# Substitutions in a minibinder designed against Mini-ribonuclease 3

The target, Mini-ribonuclease 3 from Bacillota (possibly a single domain): MSGFPPIFGPYGHPEQYPPLALAYLGDAVYELYVREWLLHQGGRRPGALHRAATGYVRAHSQAEALRALLPELTEVEAEVARRGRNAKPRHSVRGADRAEYALATGFEALVGFLYLRGDWQRLQAVLARAVQAAGGEPPAAGPANGEAPMGPSPPDPGAGDP

The starting binder, 71 residues long: QSIAWYERELAKIQQKAEEAAKQGNEEAKEFLKYLKEEGGSGYPFNIEFSDEELKAFAEEALKRFEEIFGQ

Backbone model:
């Protein structure tokens, strides 16, 4: 069962949208995912949540995410990312920043495409991998993570409440 | 083969070579040096390559990978 839209779908041919339109949407989708993932982890104040989220959504991190994803993409997914990467850059982008911007736009186009396609399971897998590639903890998935809590300790020891 | 296909294949062989290099494979380390020197960056290819340059680079890299790893 899909837990999430696309909100206004279904979309029959999301790969036919302009790459920059896909990237426009993907920027928002990835931001939402990162913010919820960080909130889900707990233990951070709002200012720390904002700073942490910025570290995952900035162009450098998105470029590294696409680099890590590329060997795992299907041909259609890779072509969407390539079109986003090759979308006409603004002339203000230069040098090494051009490469990061291009790759980041490719990553965002991929995300927007997957969102419109409505394949929630694939979208979540791609976003989790992207967060991992950017240096985050792997999302809680699979038996190793679910069993990582050491056999639970007894209830609290009772002393030392602050 | 589409250009995206070549790009994916380069990324796949880079990933495999990185795994082998972590385990001490010296040929994998040399192959990664080749990819970096000929492809330009830590990404498996220079994104400023023309399609023809990318195809030529990818075909040579895939050939060398097969000679080293038999894949």
């Amino acid at each position: 069962m899909s837990g999430f839209p696309p909100i206004f779908g279904p979309y029959g041919h999301p790969e036919q949208y302009p790459p920059l339109a896909l990237a426009y949407l993907g920027d928002a989708v990835y931001e939402l995912y990162v913010r919820e993932w960080l909130l889900h982890q707990g233990g951070r104040r709002p200012g720390a949540l904002h700073r942490a989220a910025t570290g995952y959504v900035r162009a450098h991190s998105q470029a590294e995410a696409l680099r890590a994803l590329l060997p795992e993409l299907t041909e259609v997914e890779a072509e969407v990312a390539r079109r986003g990467r090759n979308a006409k850059p603004r002339h203000s982008v230069r040098g090494a920043d051009r490469a990061e911007y291009a790759l980041a736009t490719g990553f965002e186009a991929l995300v927007g495409f997957l969102y419109l396609r409505g394949d929630w399971q694939r979208l979540q897998a791609v976003l989790a991998r992207a967060v991992q590639a950017a240096g985050g903890e792997p999302p809680a998935a699979g038996p190793a993570n679910g069993e990582a809590p050491m056999g639970p300790s007894p209830p609290d020891p009772g002393a030392g409440d602050p | 083969q589409s250009i995206a296909w070549y790009e994916r294949e380069l990324a796949k062989i880079q990933q495999k070579a990185e795994e082998a290099a972590k385990q001490g494979n010296e040929e994998a380390k040399e192959f990664l040096k080749y990819l970096k020197e000929e492809g330009g960056s830590g990404y498996p290819f220079n994104i400023e390559f023309s399609d023809e340059e990318l195809k030529a680079f990818a075909e040579e890299a895939l050939k060398r990978f097969e000679e080293i790893f038999g894949q």

The target site has a nonpolar patch, formed by Leu70, Pro71, Ala78, Ala99 and Leu103, bordered by Arg67, Arg82, Arg85 and Arg98 and by the acidic Glu75 and Glu79. The binder covers it with helix 1, the loop from Gly42 to Glu48, and Asp51 of helix 3.

All structures and binding outcomes here are computed, and none has been tested experimentally. Each mutant is made from, and compared with, the best design so far, called the reference.

## D51Y

Calculations indicate that D51Y strongly disfavors complex formation. Binder Asp51, in helix 3, forms a salt bridge with target Arg82, which the bulkier, uncharged tyrosine cannot reproduce. The mutant cannot be placed on the target with confidence, so its own contacts are unknown and the lost charge pair is an inferred cause.

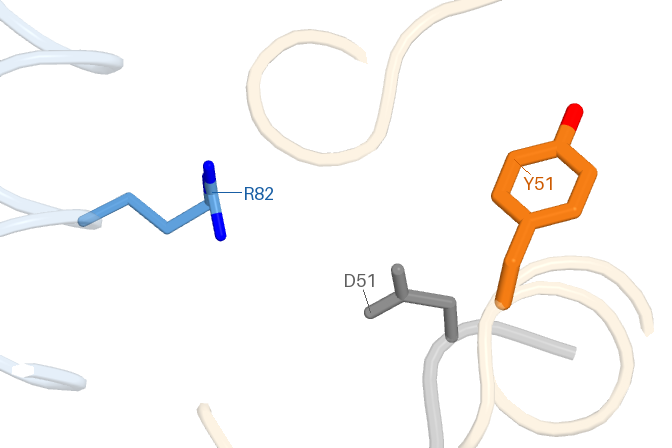
D51Y beside target Arg82, with the old side chain gray, the new one orange and target residues blue. Dashes in these pictures mark polar contacts in a single prediction; a bond that most other predictions lack is treated as absent in the text.

## Q15V

The binder bearing Q15V is predicted to engage the target less tightly than the reference does. Gln15, in binder helix 1, rests against target Pro71, whereas the mutant has no dependable bound structure. Valine is shorter and branched at its β-carbon, so it may fit Pro71 poorly or weaken the helix.

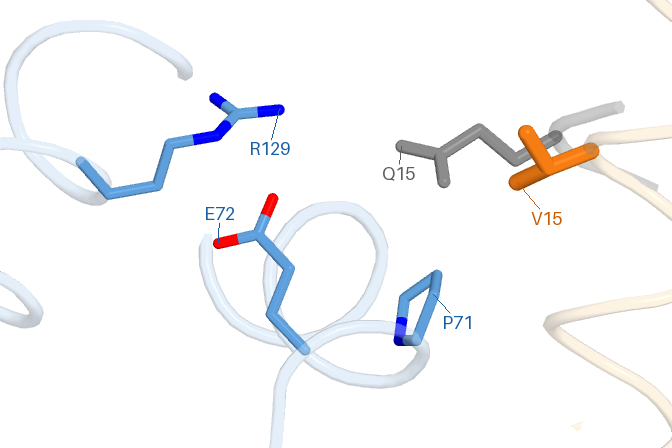
Q15V with target Pro71, Glu72 and Arg129.

## E18F

E18F counts as a loss for predicted binding. Binder Glu18, further along helix 1, pairs with target Arg67. An aromatic ring can stack on an arginine but cannot balance its charge. The mutant's position is uncertain, and phenylalanine apparently does not make up for the salt bridge.

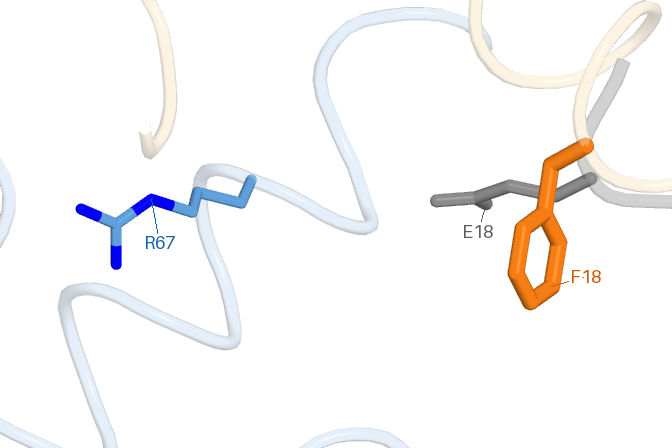
E18F beside target Arg67.

## R8E

The sequence containing R8E is expected to bind much more loosely. Binder Arg8, in helix 1, hydrogen-bonds to the backbone of target Leu73 and lies against Thr74, Glu75 and Ala78. No reliable complex emerges for the mutant. Glutamate cannot donate that hydrogen bond, and its charge is likely to be repelled by Glu75.

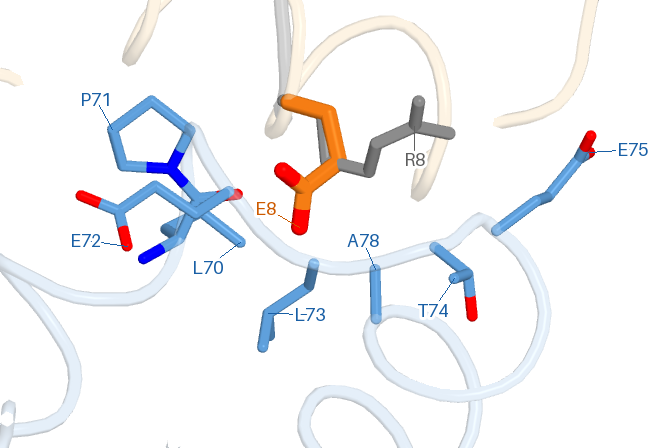
R8E laid onto the earlier design's pose, with target Leu70 through Glu75 and Ala78.

## E7W/Q15W

The predicted effect of E7W/Q15W on binding is unfavorable. In binder helix 1, Glu7 lies against target Arg82 and forms a salt bridge with Arg85, while Gln15 touches Pro71. The two tryptophans remove a charge and add considerable bulk, and the binding mode becomes unclear. Either substitution could be responsible.

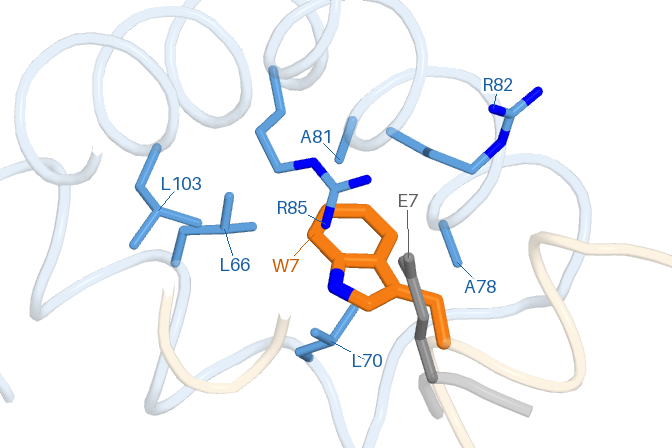
E7W with target Leu66, Leu70, Ala78, Ala81, Arg82, Arg85 and Leu103.

## G42P

By calculation, G42P greatly disfavors the complex. The backbone of binder Gly42 hydrogen-bonds to target Arg67. Glycine allows loop conformations that proline's ring forbids, so the substitution may pull this backbone out of position. The mutant yields no trustworthy complex in which to check this.

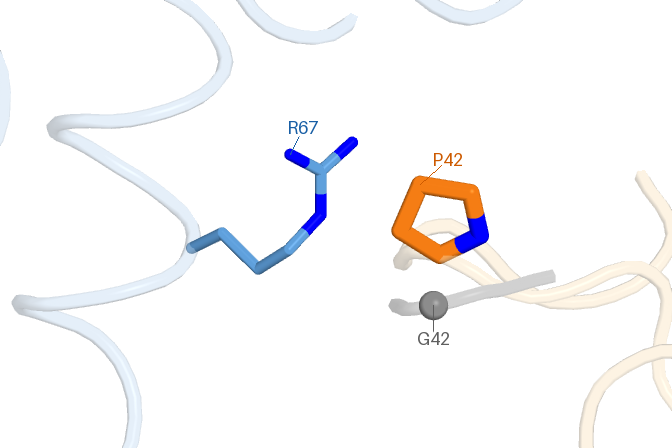
G42P near target Arg67.

## K12E/E18R

The binder bearing K12E/E18R is modelled as engaging the target far less tightly than the reference does. Both substitutions reverse charges in helix 1, where Lys12 touches target Pro71 and Glu18 pairs with Arg67. The mutant finds no well-defined placement. Repulsion between binder Arg18 and target Arg67 is plausible, but its effect cannot be separated from that of K12E.

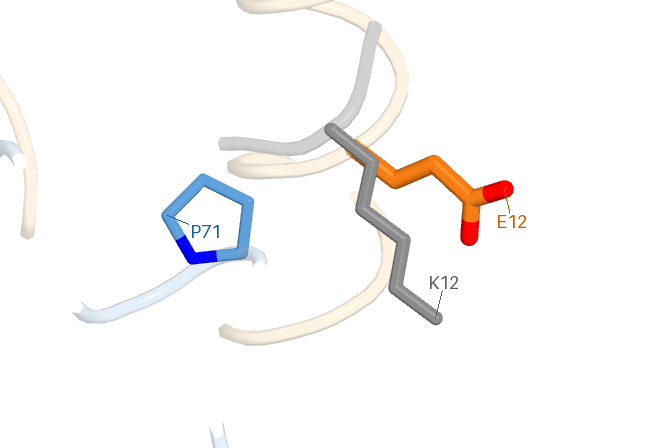
K12E beside target Pro71.

## F45Y

F45Y is a setback for predicted binding. Phe45, in the binder loop, sits against target Leu70 and Arg85. Tyrosine adds only a hydroxyl, yet the complex is no longer modelled with confidence. The site may lack room for that group, or a hydrogen-bonding partner to repay its removal from water.

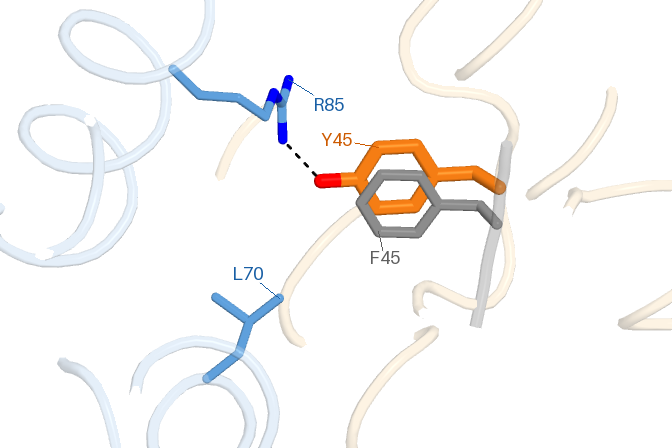
F45Y with target Leu70 and Arg85.

## R8K/K12L

The sequence containing R8K/K12L is predicted to bind far more loosely. In the reference, binder Arg8 reaches the backbone of target Leu73 and Lys12 touches Pro71. Lysine keeps the charge at position 8 but has less reach, while leucine removes the charge at position 12. With no credible bound structure, neither substitution can be singled out.

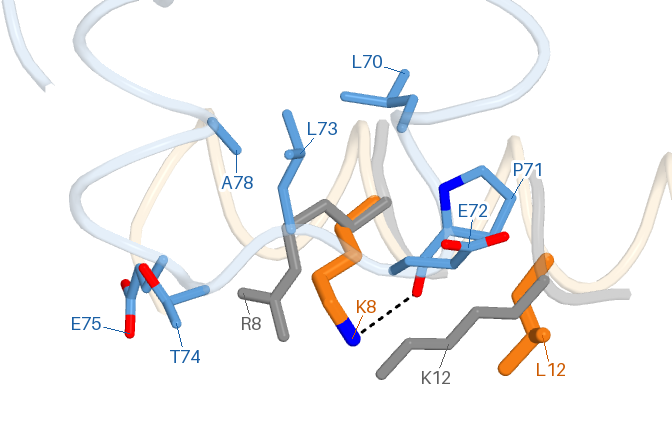
R8K/K12L with target Leu70 through Glu75 and Ala78.

## E7L

The computed effect of E7L on binding is adverse. Leucine could in principle lie against target Arg82 as binder Glu7 does, but it cannot form the salt bridge with Arg85, and the mutant's placement is unresolved. Together with the earlier tryptophan mutant, this suggests that nonpolar bulk is a poor exchange for a carboxylate here.

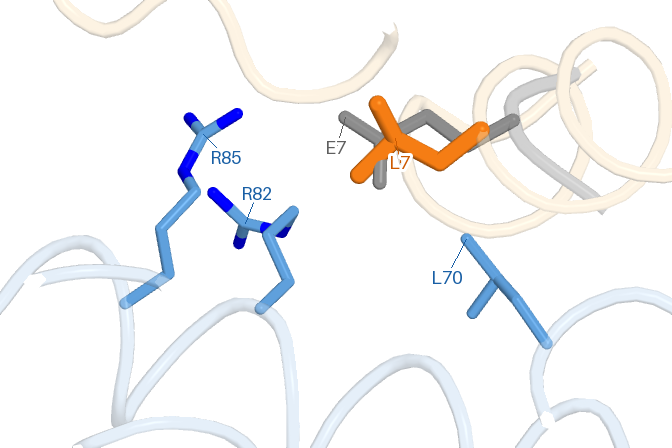
E7L with target Leu70, Arg82 and Arg85.

## E48P

Calculations indicate that E48P heavily disfavors association. Glu48, in the binder loop, forms a salt bridge with target Arg98. Proline removes the charge and constrains the backbone next to binder Ile47, which touches target Arg85 and Ala99. Either effect could explain why no convincing complex is found.

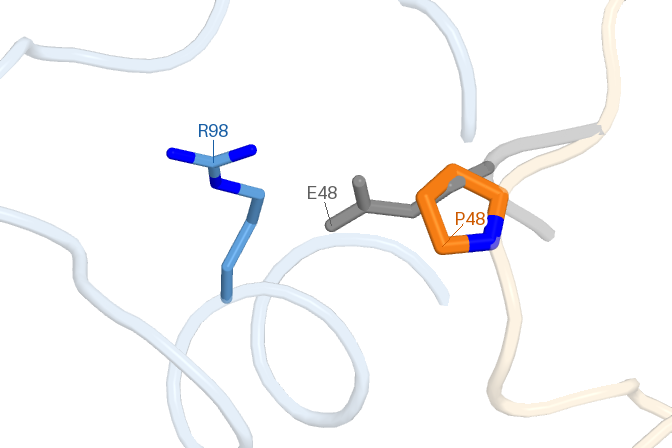
E48P laid onto the earlier design's pose, with target Arg98.

## Y43T

The binder bearing Y43T is expected to hold the target much less tightly than the reference does. Tyr43, in the binder loop, spreads its ring across target Arg67, Leu70 and Leu103. Threonine is small and polar and probably leaves much of this surface uncovered, although the mutant's own contacts cannot be established.

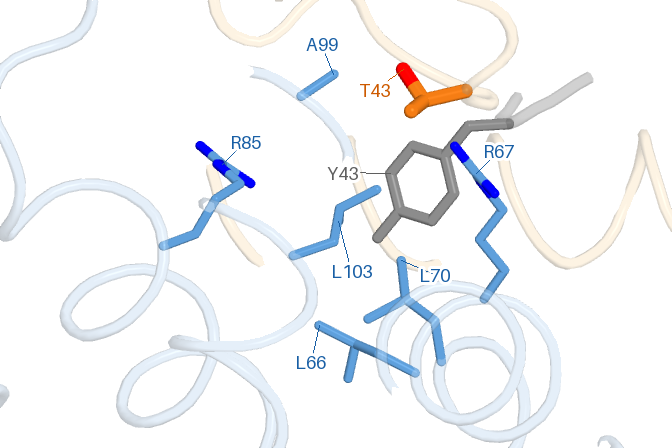
Y43T with target Leu66, Arg67, Leu70, Arg85, Ala99 and Leu103.

## Y43L

Y43L ranks as a loss for predicted binding, though a smaller one than Y43T. Again, the bound arrangement is uncertain. Leucine offers target Leu70 and Leu103 more nonpolar surface than threonine does, but lacks tyrosine's length and flat face. The comparison suggests that both size and shape matter at binder position 43.

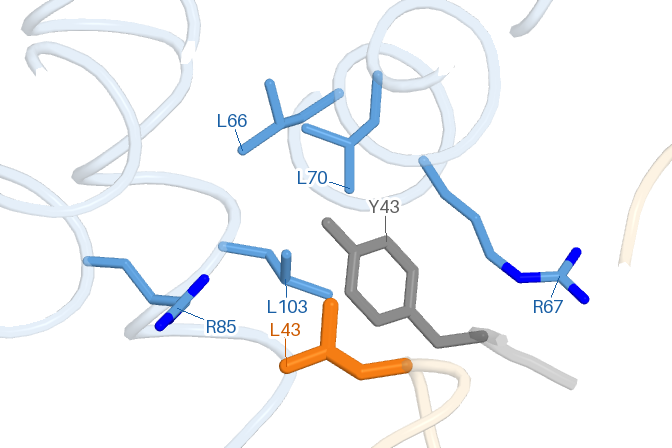
Y43L with target Leu66, Arg67, Leu70, Arg85 and Leu103.

## I3N/Q14Y

The sequence containing I3N/Q14Y is computed to bind more loosely. In binder helix 1, Ile3 leans on target Arg82, while Gln14 only grazes Arg67. Asparagine gives up nonpolar surface, and tyrosine may crowd the arginine. The mutant has no secure placement, and the contributions of the two substitutions remain unknown.

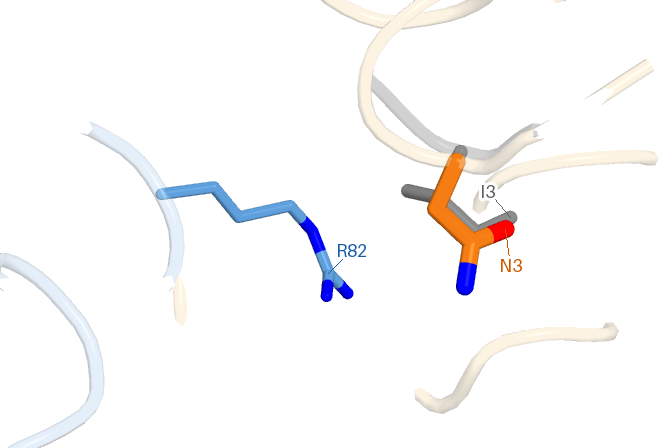
I3N beside target Arg82.

## E48D

The predicted effect of E48D on binding is favorable. Binder Glu48 pairs with target Arg98; Asp48 keeps that salt bridge and adds one with Arg90. Aspartate is one methylene shorter and may hold its charge in a better position among these arginines. Unlike proline, it preserves the acid. This mutant becomes the reference.

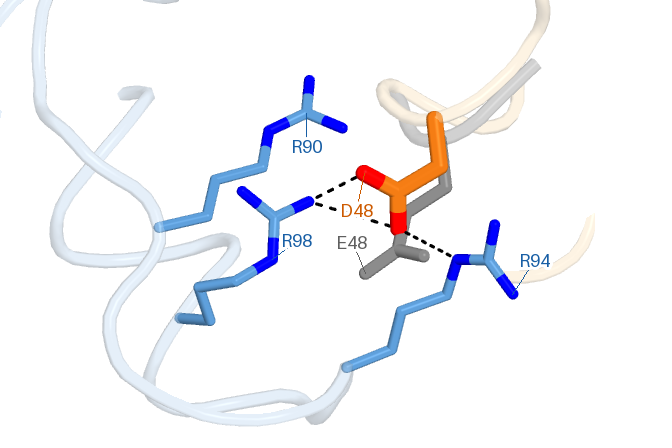
E48D with target Arg90, Arg94 and Arg98.

## K12R/S41P

The calculations show K12R/S41P sharply disfavoring complex formation. Binder Lys12 touches target Pro71, whereas loop residue Ser41 makes no lasting contact, and the mutant cannot be positioned reliably. Arginine retains lysine's charge, but proline could distort the neighboring Gly42 and Tyr43. This pair alone cannot establish which substitution matters.

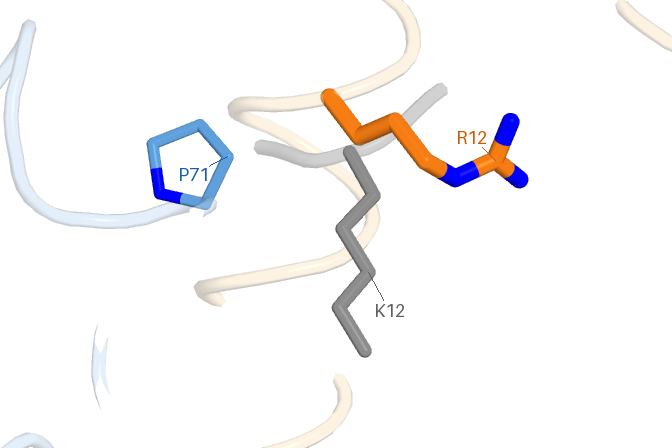
K12R beside target Pro71.

## R8L/K12R

The binder bearing R8L/K12R is predicted to engage the target more tightly than the reference does. In that reference, Arg8 hydrogen-bonds to the backbone of target Thr74 and touches Thr74 and Glu75. Leu8 instead nestles against Leu70, Leu73, Glu75 and Ala78. Arg12 keeps lysine's contact with Pro71 and adds hydrogen bonds to the backbone of Pro71 and Leu73. Elsewhere, binder Trp5 meets target Glu75, and binder Pro44 gains contact with Leu70 as Phe45 loses it.

The pair appears to divide the work, with leucine covering nonpolar surface and arginine taking over hydrogen bonding to the target backbone. Neither can be credited alone, although the result makes S41P the likelier problem in the preceding mutant. Both substitutions join E48D in the new reference.

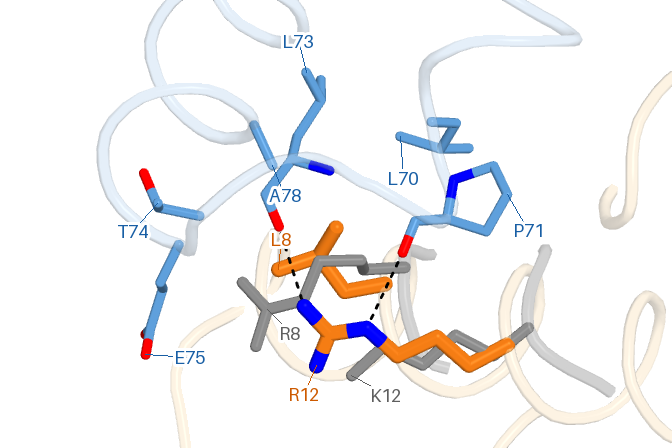
R8L/K12R with target Leu70, Pro71, Leu73, Thr74, Glu75 and Ala78.

## G39S

G39S counts as a gain for predicted binding. Position 39 lies in binder helix 2, and neither glycine nor serine touches the target consistently, so the contacts do not explain the result. Serine might steady the backbone leading into the binding loop, but this is conjecture. The substitution is carried into the reference.

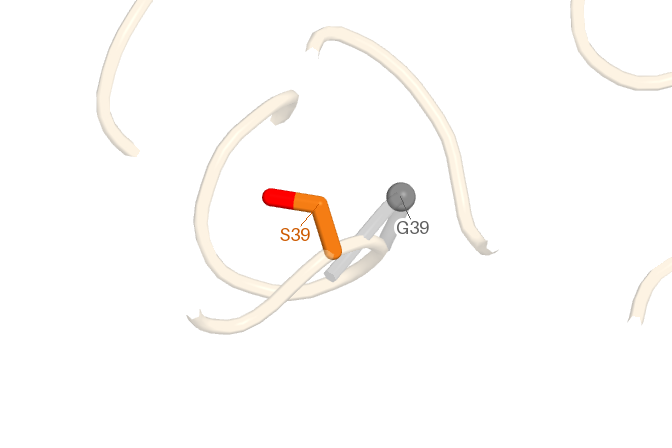
G39S with the old binder laid onto the new pose and no target residue close enough to be drawn.

## A4D

The sequence containing A4D is modelled as binding much more loosely. Binder Ala4, in helix 1, fits against target Ala78 and Glu79. Aspartate probably crowds this spot and brings a negative charge too close to Glu79 and Glu75. No dependable complex results, and the reference keeps alanine.

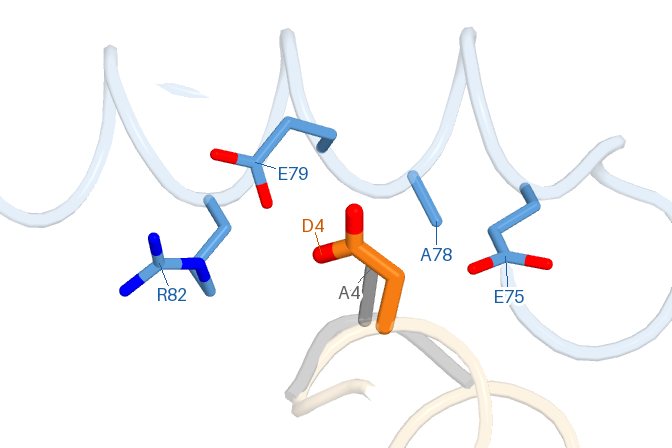
A4D laid onto the earlier design's pose, with target Glu75, Ala78, Glu79 and Arg82.

## The final design

The best design overall is R8L/K12R/G39S/E48D: QSIAWYELELARIQQKAEEAAKQGNEEAKEFLKYLKEESGSGYPFNIDFSDEELKAFAEEALKRFEEIFGQ

Its predicted binding is far better than that of the starting binder, and its interface is modelled with confidence. Binder Gln14 now hydrogen-bonds to target Arg67, and both Pro44 and Phe45 touch Leu70. Binder Asp48 keeps its bridge to Arg98, and Arg12 its bond to the Pro71 backbone. Their additional links, to Arg90 and Leu73 respectively, do not persist and deserve less weight.

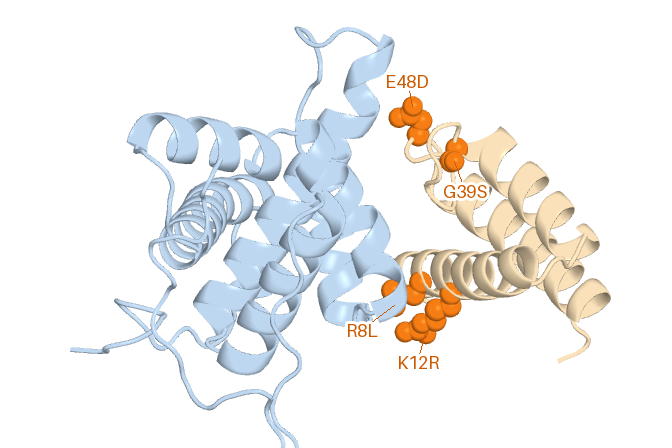
The final complex, with the target pale blue, the binder pale orange and side chains that differ from the start shown as orange spheres.

## What the target wants from a binder

The predictions favor close nonpolar packing around target Leu70, surrounded by acids that meet the target's arginines. Binder Glu7 pairs with Arg85, Glu18 with Arg67, Asp48 with Arg98 and Asp51 with Arg82. Every mutant lacking one of these acids is predicted to bind less well, and at position 48 aspartate is preferred to glutamate.

In the binder loop, the models favor tyrosine at 43 over smaller side chains, phenylalanine at 45 over tyrosine, and glycine at 42 over proline. In helix 1, they favor a small alanine at 4, glutamine at 15, and Leu8 together with Arg12, which combine packing with hydrogen bonding to the target backbone. Serine at 39 is favored without any evident contact.

The computed outcomes argue against acids at binder positions 4 and 8, which face the target's Glu75 and Glu79 region. They also argue against new prolines at 42 and 48, and probably at 41, and against trading a salt bridge for nonpolar bulk.